The target was a NIPSNAP family protein from Pseudomonas, possibly a single domain of it: MITCHVRYAIDPYQLPAFESYSRQWIGVVTRMGGQHHGYFLPAEGANNIAYCLFSFANLAEYERYRKESELDEECIRLVAEATQQRFILSYERTFLRPVLD

The starting binder was an antibody Fv: VH: EVQLQESGAELMKPGASVKISCKATGYSILNRYMEWIKQRPGHSLEWIGEINPRRGETYYNEKVKGKVTFTADASSNTAYMQLSSLTSEDSAVYYCARSLRVLDYWGQGTTLTVSS VL: DIELTQSPATLSVTPGDSVSLSCRASQSVGNNLHWYQQKSHESPRLLIKYNSTFVSGIPSRFSGSGSGTDFTLSINSVETEDFGVYFCQQSHSEPFTFGGGTKLDIK

Folding the sequences together gives this model.
């Protein structure tokens, strides 16, 4: 199993847009064969950093997810929305071996 | 409005090759995977494999490795499946189906009969 | 390969009955379990996607439920047009696989 960790720098004045975006991506990753562990938005402290974690069986399944997302209308719309509204300023992906249990 | 039109029924001799076409209308084949499905009389549906026409990538069920080849032609909006070295075990109805994980539109089926 | 086992193989009912068709996977497929209907001499038709998501143009009497390895297609008040064969299919991992089918027959 491989886990993708994403750290987002977000526009703190657009948190509702980022939250809506996040809820929709959980559904997308899940139907494309992933296991989503959730999004974590600012609550106390820093107001502009969010995280998400999701897993696939291996990097090949992650790669298929990336290829499917190029075709999926919901993914295309979500990426276009984020690009146009600029509520995500930057992000960093890290691929990790999970230790669960 | 999405339709998949397969080529007509085929009567073939053992050892021959056949190419089945699947012409799409109402969408571009570059925007979906194309799946190929086999159904022998009295049997369930069997996934043969798929093509991603945008990337030109093919994925085959290991059971049919070396028997089938998928291609796609964006200019004619048509996907193809070629079966080689035909035997009586290849006698079946063959479907194409559009997909993104879900087979939402199916062709009408192409009946292939292989007899001596 | 992920094996899908459908039961019963045949189900004989009277129009107006409500029925449940079972599909069991040999390992978890998450929600990547879909249902198709095949009437005599026709190609399969998508009924339910992602376990329980309704498909536009499909009567609401069809519904899906379950999770992981155990899935059910329910038909509330069967109509005469519903007779045929029902297949489950997983798209969780390649090779994609189908169940053996359940034939819904008129009593």
């Amino acid at each position: 199993m491989i886990t993708c960790h994403v750290r987002y720098a977000i526009d703190p004045y657009q948190l509702p847009a980022f939250e809506s975006y996040s809820r929709q991506w959980i559904g997308v990753v899940t139907r494309m064969g992933g296991q989503h562990h959730g999004y974590f938005l600012p609550a106390e402290g820093a107001n502009n950093i969010a995280y998400c974690l999701f897993s696939f069986a291996n990097l090949a399944e992650y790669e298929r997810y990336r290829k499917e997302s190029e075709l999926d209308e919901e993914c295309i719309r979500l990426v276009a929305e984020a690009t146009q509204q600029r509520f995500i300023l930057s992000y960093e992906r890290t691929f990790l071996r999970p230790v669960l249990d | 409005e999405v339709q998949l039109q397969e080529s007509g029924a085929e009567l073939m001799k053992p050892g021959a090759s056949v190419k089945i076409s699947c012409k799409a209308t109402g969408y571009s084949i570059l925007n979906r995977y194309m799946e190929w499905i086999k159904q022998r009389p009295g049997h369930s549906l069997e996934w043969i494999g798929e093509i991603n026409p945008r990337r030109g990538e093919t994925y085959y069920n290991e059971k049919v490795k070396g028997k089938v080849t998928f291609t796609a032609d964006a200019s004619s909006n048509t996907a193809y499946m070629q079966l080689s070295s035909l035997t009586s075990e290849d006698s079946a109805v063959y479907y194409c189906a559009r997909s993104l994980r879900v087979l939402d539109y199916w062709g009408q089926g192409t009946t292939l009969t292989v007899s001596s | 390969d992920i094996e899908l086992t459908q039961s019963p193989a045949t189900l004989s009912v009277t129009p107006g009955d409500s029925v449940s068709l079972s599909c069991r996977a040999s390992q978890s497929v998450g929600n990547n379990l879909h249902w198709y209907q095949q009437k005599s001499h026709e190609s399969p038709r998508l009924l339910i996607k992602y376990n329980s998501t309704f498909v536009s143009g499909i009567p609401s009497r069809f519904s899906g439920s379950g999770s992981g390895t155990d899935f059910t297609l329910s038909i509330n008040s069967v109509e005469t047009e519903d007779f045929g064969v029902y297949f489950c299919q997983q798209s969780h991992s390649e090779p994609f696989t189908f169940g053996g089918g359940t034939k819904l027959d008129i009593k």

The site comprised two patches of the target. One ran from the helical residues T30, R31 and M32 into a loop at G33 and G34. The other was a largely charged helical surface, including A60, E61, R64, K67, E68 and L71, flanked by loop residues A57 and D72. Antibody residues carry the prefix H: (heavy) or L: (light) and are numbered sequentially along each chain; unprefixed residues belong to the target.

All structures were predicted, and effects on binding were computed from them rather than measured. Each variant was compared with the template, the best design up to that point.

The substitution L:G30R in CDR-L1 left predicted affinity essentially unchanged. The glycine had made no steady contact, whereas the arginine lay against Q35 and hydrogen-bonded to the G34 backbone. Such peripheral contacts may barely repay the cost of ordering a flexible side chain, and the glycine stayed.

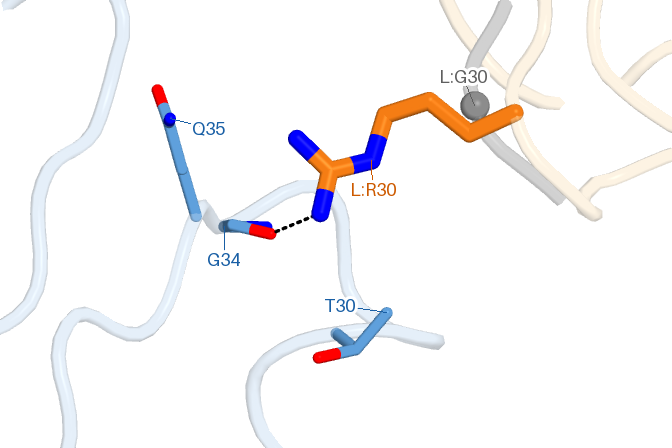
L:G30R near T30, G34 and Q35, with the old side chain in gray, the new one in orange and target residues in blue. Each close-up shows one of several predicted models, with close polar atoms joined by dashes; some don't hold up in repeat predictions, and the text doesn't count them.

Combining H:N52V, H:R101W and L:N32D produced a large predicted loss. The complex could not be modelled reliably, so only the old contacts offered clues. Both asparagines had merely grazed the target, but H:R101 in CDR-H3 had linked the patches, pairing with E68 and hydrogen-bonding to the M32 backbone. Tryptophan could not supply that charge, a plausible but unisolated cause.

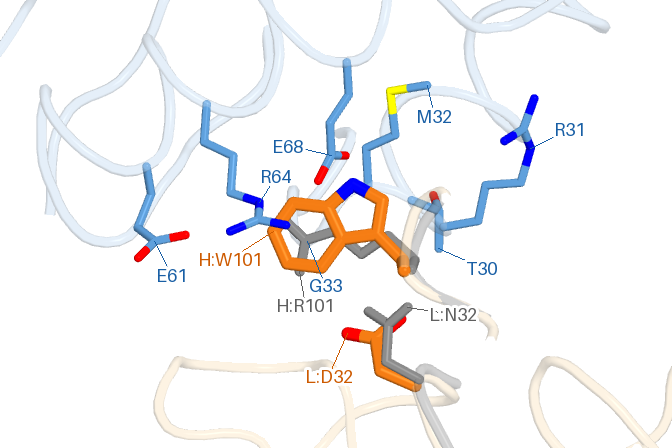
H:R101W and L:N32D laid onto the template's pose, near T30 to G33, E61, R64 and E68.

The variant with H:R32W, H:E50R and H:R55D ranked far worse, also without a dependable pose. The original residues had formed salt bridges with E73, R64 and E70, respectively. Removing one charge and reversing the other two probably disturbed this pairing too much, though the individual effects could not be separated.

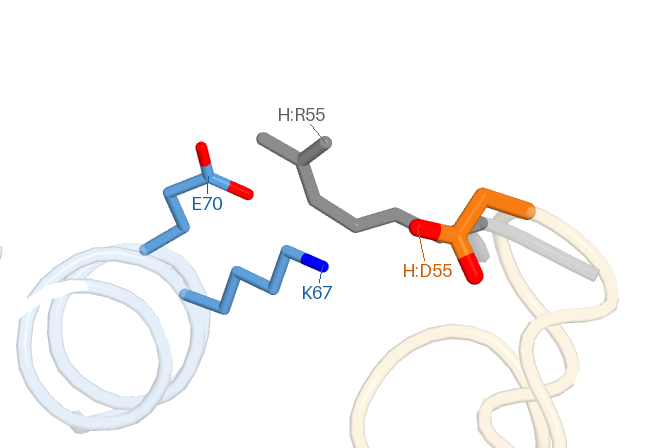
H:R55D laid onto the template's pose, beside K67 and E70.

With H:Y33F alone, the modelled interaction became weaker. This CDR-H1 ring rested on R64, E68 and L71 with or without its hydroxyl, and L:N32 even gained a hydrogen bond to the T30 backbone. The contacts did not explain the loss, and tyrosine was retained.

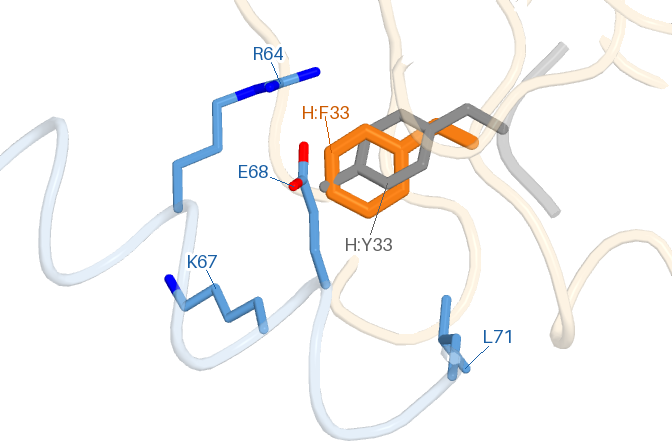
H:Y33F among R64, K67, E68 and L71.

L:H92F in CDR-L3 had no appreciable predicted effect. Histidine had only brushed G33 and E61, while phenylalanine settled against G33. Glycine leaves the backbone exposed for a flat ring to cover, but the closer fit was not enough to displace the template.

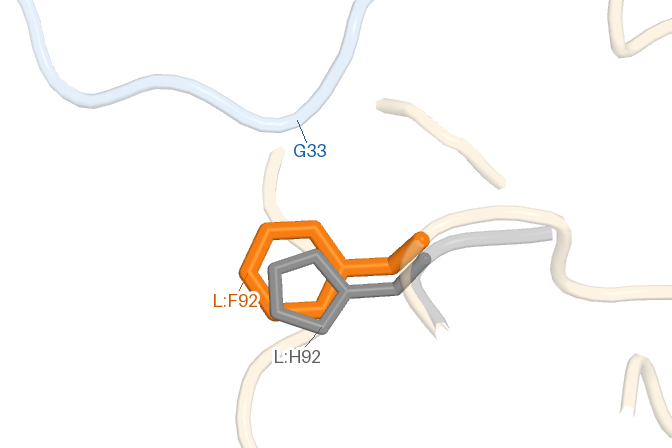
L:H92F next to G33.

Predicted affinity decreased sharply with H:R55L, H:Y59F and H:L100I, and no trustworthy pose emerged. H:R55 had paired with E70, H:Y59 had scarcely reached K67, and H:L100 had nestled against E68, L71 and D72. Leucine could not form the salt bridge, and isoleucine, which branches closer to the backbone, may have fitted poorly at H:100.

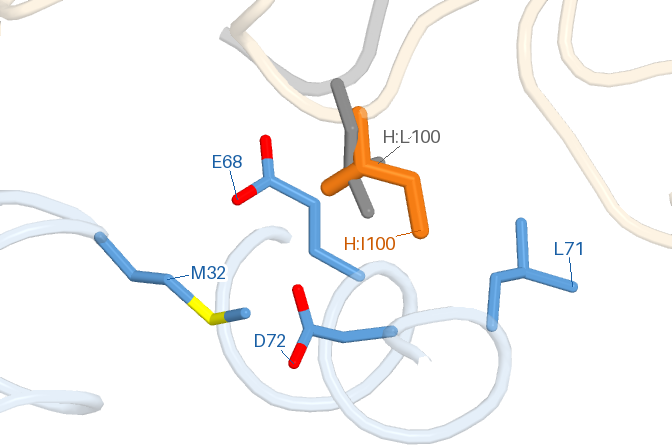
H:L100I with M32, E68, L71 and D72.

L:H92Y ranked level with the template and was not adopted. Tyrosine covered G33 as phenylalanine had, while H:Y33 lost its contact with R64. The added hydroxyl offered no evident advantage.

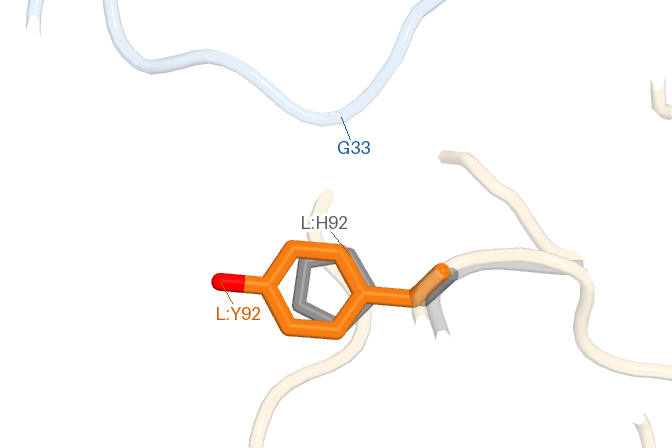
L:H92Y next to G33.

Together, H:Y33F, L:S93Q and L:E94R gave a predicted gain and became the new template. In CDR-L3, L:E94 had formed a salt bridge with R64. The arginine instead lay along R64, despite their like charges, and hydrogen-bonded through its backbone to E61. L:Q93 also reached E61, where serine had made no steady contact, and new hydrogen bonds joined the L:S91 backbone to R64 and L:N32 to the R31 backbone.

These additions apparently outweighed the loss of R64's contacts with the ring at H:33 and with H:E50. Because H:Y33F alone had been unfavorable, the light-chain pair was the likelier source of the gain, although the phenylalanine might have behaved differently in their company.

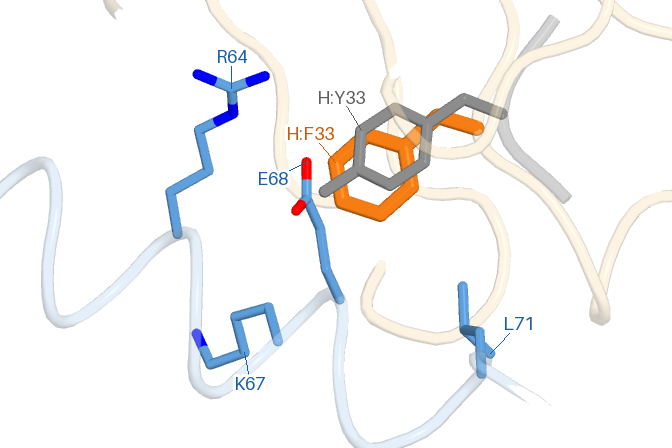
H:Y33F in the triple variant, with R64, K67, E68 and L71.

The predicted effect of H:F33T, L:S91F and L:R94E was strongly negative. Threonine barely reached L71, where the ring had covered both E68 and L71, and L:F91 lacked the serine's backbone hydrogen bond to R64. Glutamate at L:94 restored a salt bridge with R64, as did H:E50, but it also sat near the like-charged E61. Recovering ion pairs evidently did not make up for the other changes.

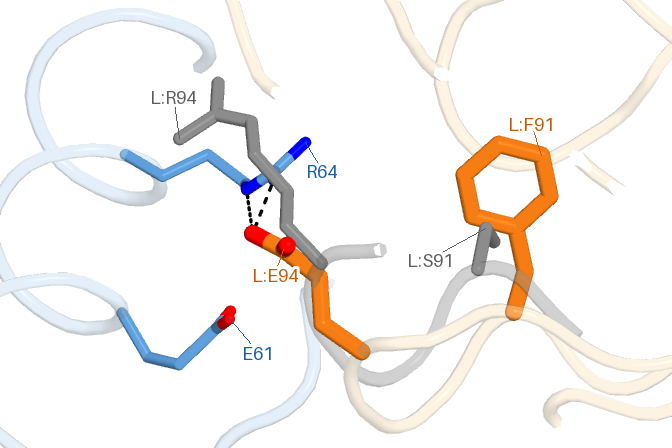
L:R94E and L:S91F near E61 and R64.

H:N52R, H:R101K and L:R94M made the modelled interaction much weaker and left the pose uncertain. H:N52 had lain at the fringe of K67 and L71, so arginine there risked repelling K67. Lysine kept the charge at H:101 but may not have spanned M32 and E68 as the broader guanidinium group did, and methionine removed a positive charge near E61.

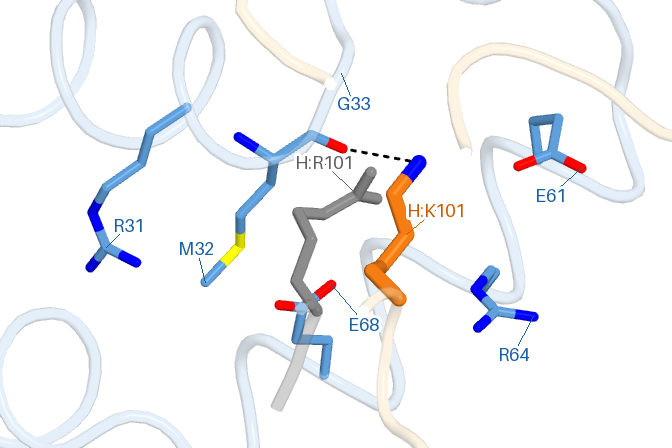
H:R101K with R31, M32, G33, E61, R64 and E68.

The single substitution L:F96W increased predicted affinity and was carried forward. Both rings lay against R64, but the larger indole offers more surface for a cation–π interaction, which may explain the benefit. The surroundings also shifted: H:E35 gained a salt bridge with R64, and H:F33 now touched R64 and K67. The gain came despite lost hydrogen bonds from the L:S91 and L:H92 backbones to R64, and from L:N32 to the R31 backbone.

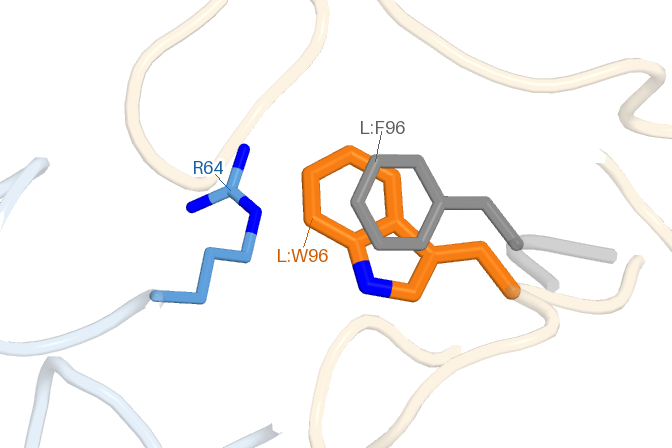
L:F96W beside R64.

A variant carrying H:S28N, H:R55D and L:H92F ranked better and replaced the template. In CDR-H2, H:R55 had paired with E70 but sat against the like-charged K67; aspartate instead formed a salt bridge with K67, which H:E57 relinquished. H:28 made no steady contact in either form, and L:92 covered G33 before and after.

Since L:H92F had been neutral alone, relief of repulsion at K67 was the most plausible explanation, though it was not isolated. H:R55D had also appeared in an earlier, much weaker variant, which showed how little a combined result may say about one member.

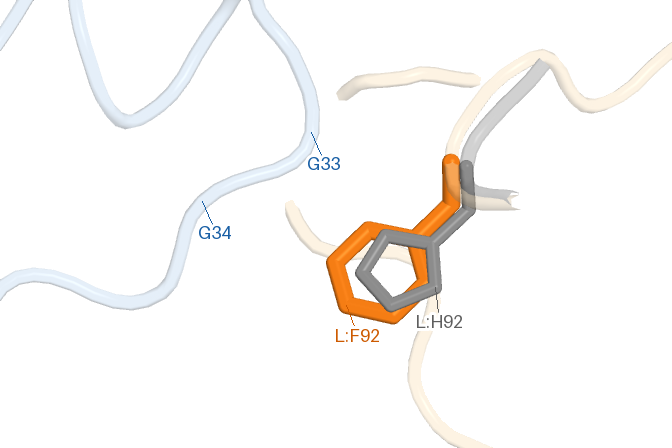
L:H92F against G33 and G34.

A large predicted loss followed H:D55Y, L:Q93I and L:R94L. Tyrosine touched K67 and hydrogen-bonded to E70 but could not keep the salt bridge, which returned to H:E57. Isoleucine contacted A57 just as glutamine had in this template. L:R94 had by now acquired a salt bridge with E61 and a hydrogen bond to the A60 backbone, and leucine could make neither. H:E35 and H:L100 also lost their bonds to R64, suggesting wider loosening.

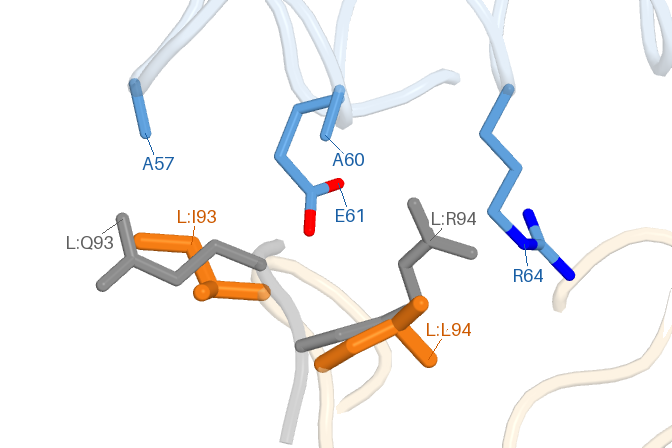
L:R94L and L:Q93I with A57, A60, E61 and R64.

With L:N32Y, L:Y50S and L:R94Y, predicted affinity fell steeply, and the model found no convincing pose. L:N32 had hydrogen-bonded to the T30 backbone and, with L:Y50 of CDR-L2, had rested on R31. Changing both while removing the charged partner of E61 may have unsettled the light chain at both patches.

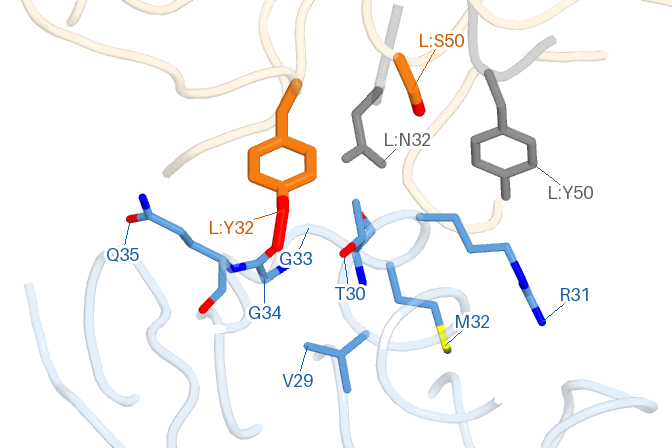
L:N32Y and L:Y50S beside the target segment V29 to Q35.

H:E50I, H:S99K and L:F92I likewise ranked far worse, with no reliable pose. H:E50, again paired with R64 in this template, lost its charge, while lysine introduced a positive one where H:S99 had skirted the same arginine. Both changes plausibly made the surroundings less hospitable to R64, and L:F92I removed the ring over G33.

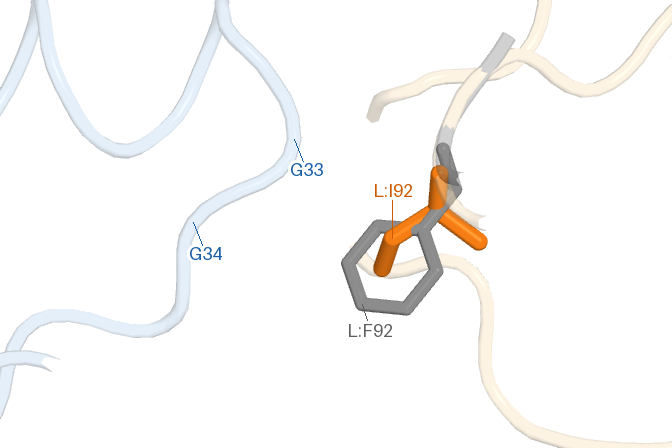
L:F92I laid onto the template's pose, near G33 and G34.

The modelled interaction weakened greatly with H:E35R, H:L100P and L:F92I. H:R35 found a salt bridge with E68, but placed a like charge beside R64, the glutamate's former partner. Proline, which has no amide hydrogen, lost the leucine's backbone hydrogen bond to R64 and most of its packing on E68, L71 and D72. L:I92 hardly touched G33, and H:R101 no longer lay against E68. The disruption around R64 and E68 was the probable cause.

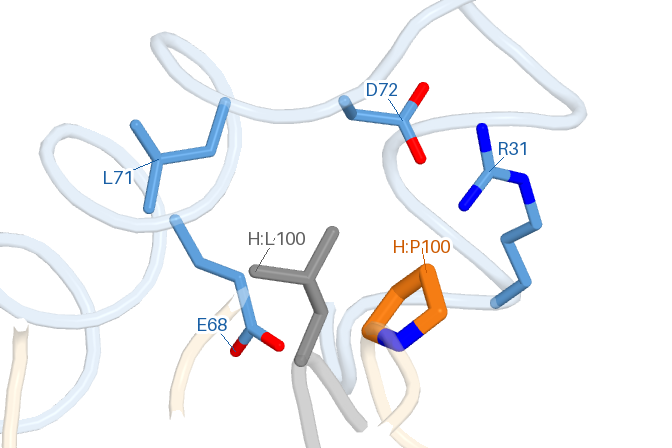
H:L100P with R31, E68, L71 and D72.

L:N32T, L:Y50I and L:F92G brought neither predicted gain nor loss, and the template was kept. Threonine and isoleucine both maintained contact with R31, although the hydrogen bond to T30 disappeared and glycine only skimmed G33 and E61. This side of the interface thus appeared tolerant, and the missing ring at L:92 was unlikely to explain the large losses in the variants containing L:F92I.

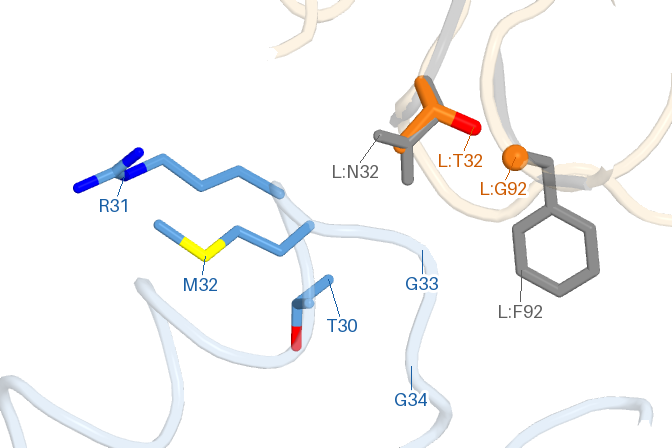
L:N32T and L:F92G beside T30 to G34.

The best design carried H:S28N, H:Y33F, H:R55D, L:H92F, L:S93Q, L:E94R and L:F96W. It ranked far better than the start in predicted binding, and its interface was modelled with confidence.

Its sequence was: VH: EVQLQESGAELMKPGASVKISCKATGYNILNRFMEWIKQRPGHSLEWIGEINPRDGETYYNEKVKGKVTFTADASSNTAYMQLSSLTSEDSAVYYCARSLRVLDYWGQGTTLTVSS VL: DIELTQSPATLSVTPGDSVSLSCRASQSVGNNLHWYQQKSHESPRLLIKYNSTFVSGIPSRFSGSGSGTDFTLSINSVETEDFGVYFCQQSFQRPWTFGGGTKLDIK

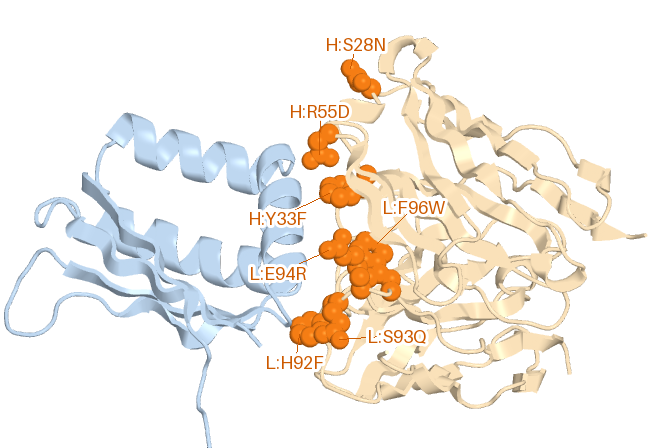
The final complex, with the target in pale blue, the binder in pale orange and side chains that differ from the start as orange spheres.

The predictions favored a binder built around R64, enclosing it with tryptophan at L:96, an aromatic ring at H:33 and acidic side chains at H:35 and H:50. Around this center, they favored arginine at L:94 for E61 and the A60 backbone, aspartate at H:55 for K67, leucine at H:100 against E68, L71 and D72, and arginine at H:101 to link E68 with M32. Of these, only the tryptophan's benefit was shown in isolation; the rest were inferred from contacts and combined substitutions.

The patch from T30 to Q35 seemed less demanding, accepting smaller side chains at L:32 and L:50 when contact with R31 persisted, and giving no predicted reward for added contacts at L:30 or L:92 alone. The changes to avoid, each seen only in combinations with large predicted losses, were removing or reversing the acidic charges around R64, shrinking the ring at H:33, and replacing H:L100, H:R101 or L:R94, even with a chemically similar residue.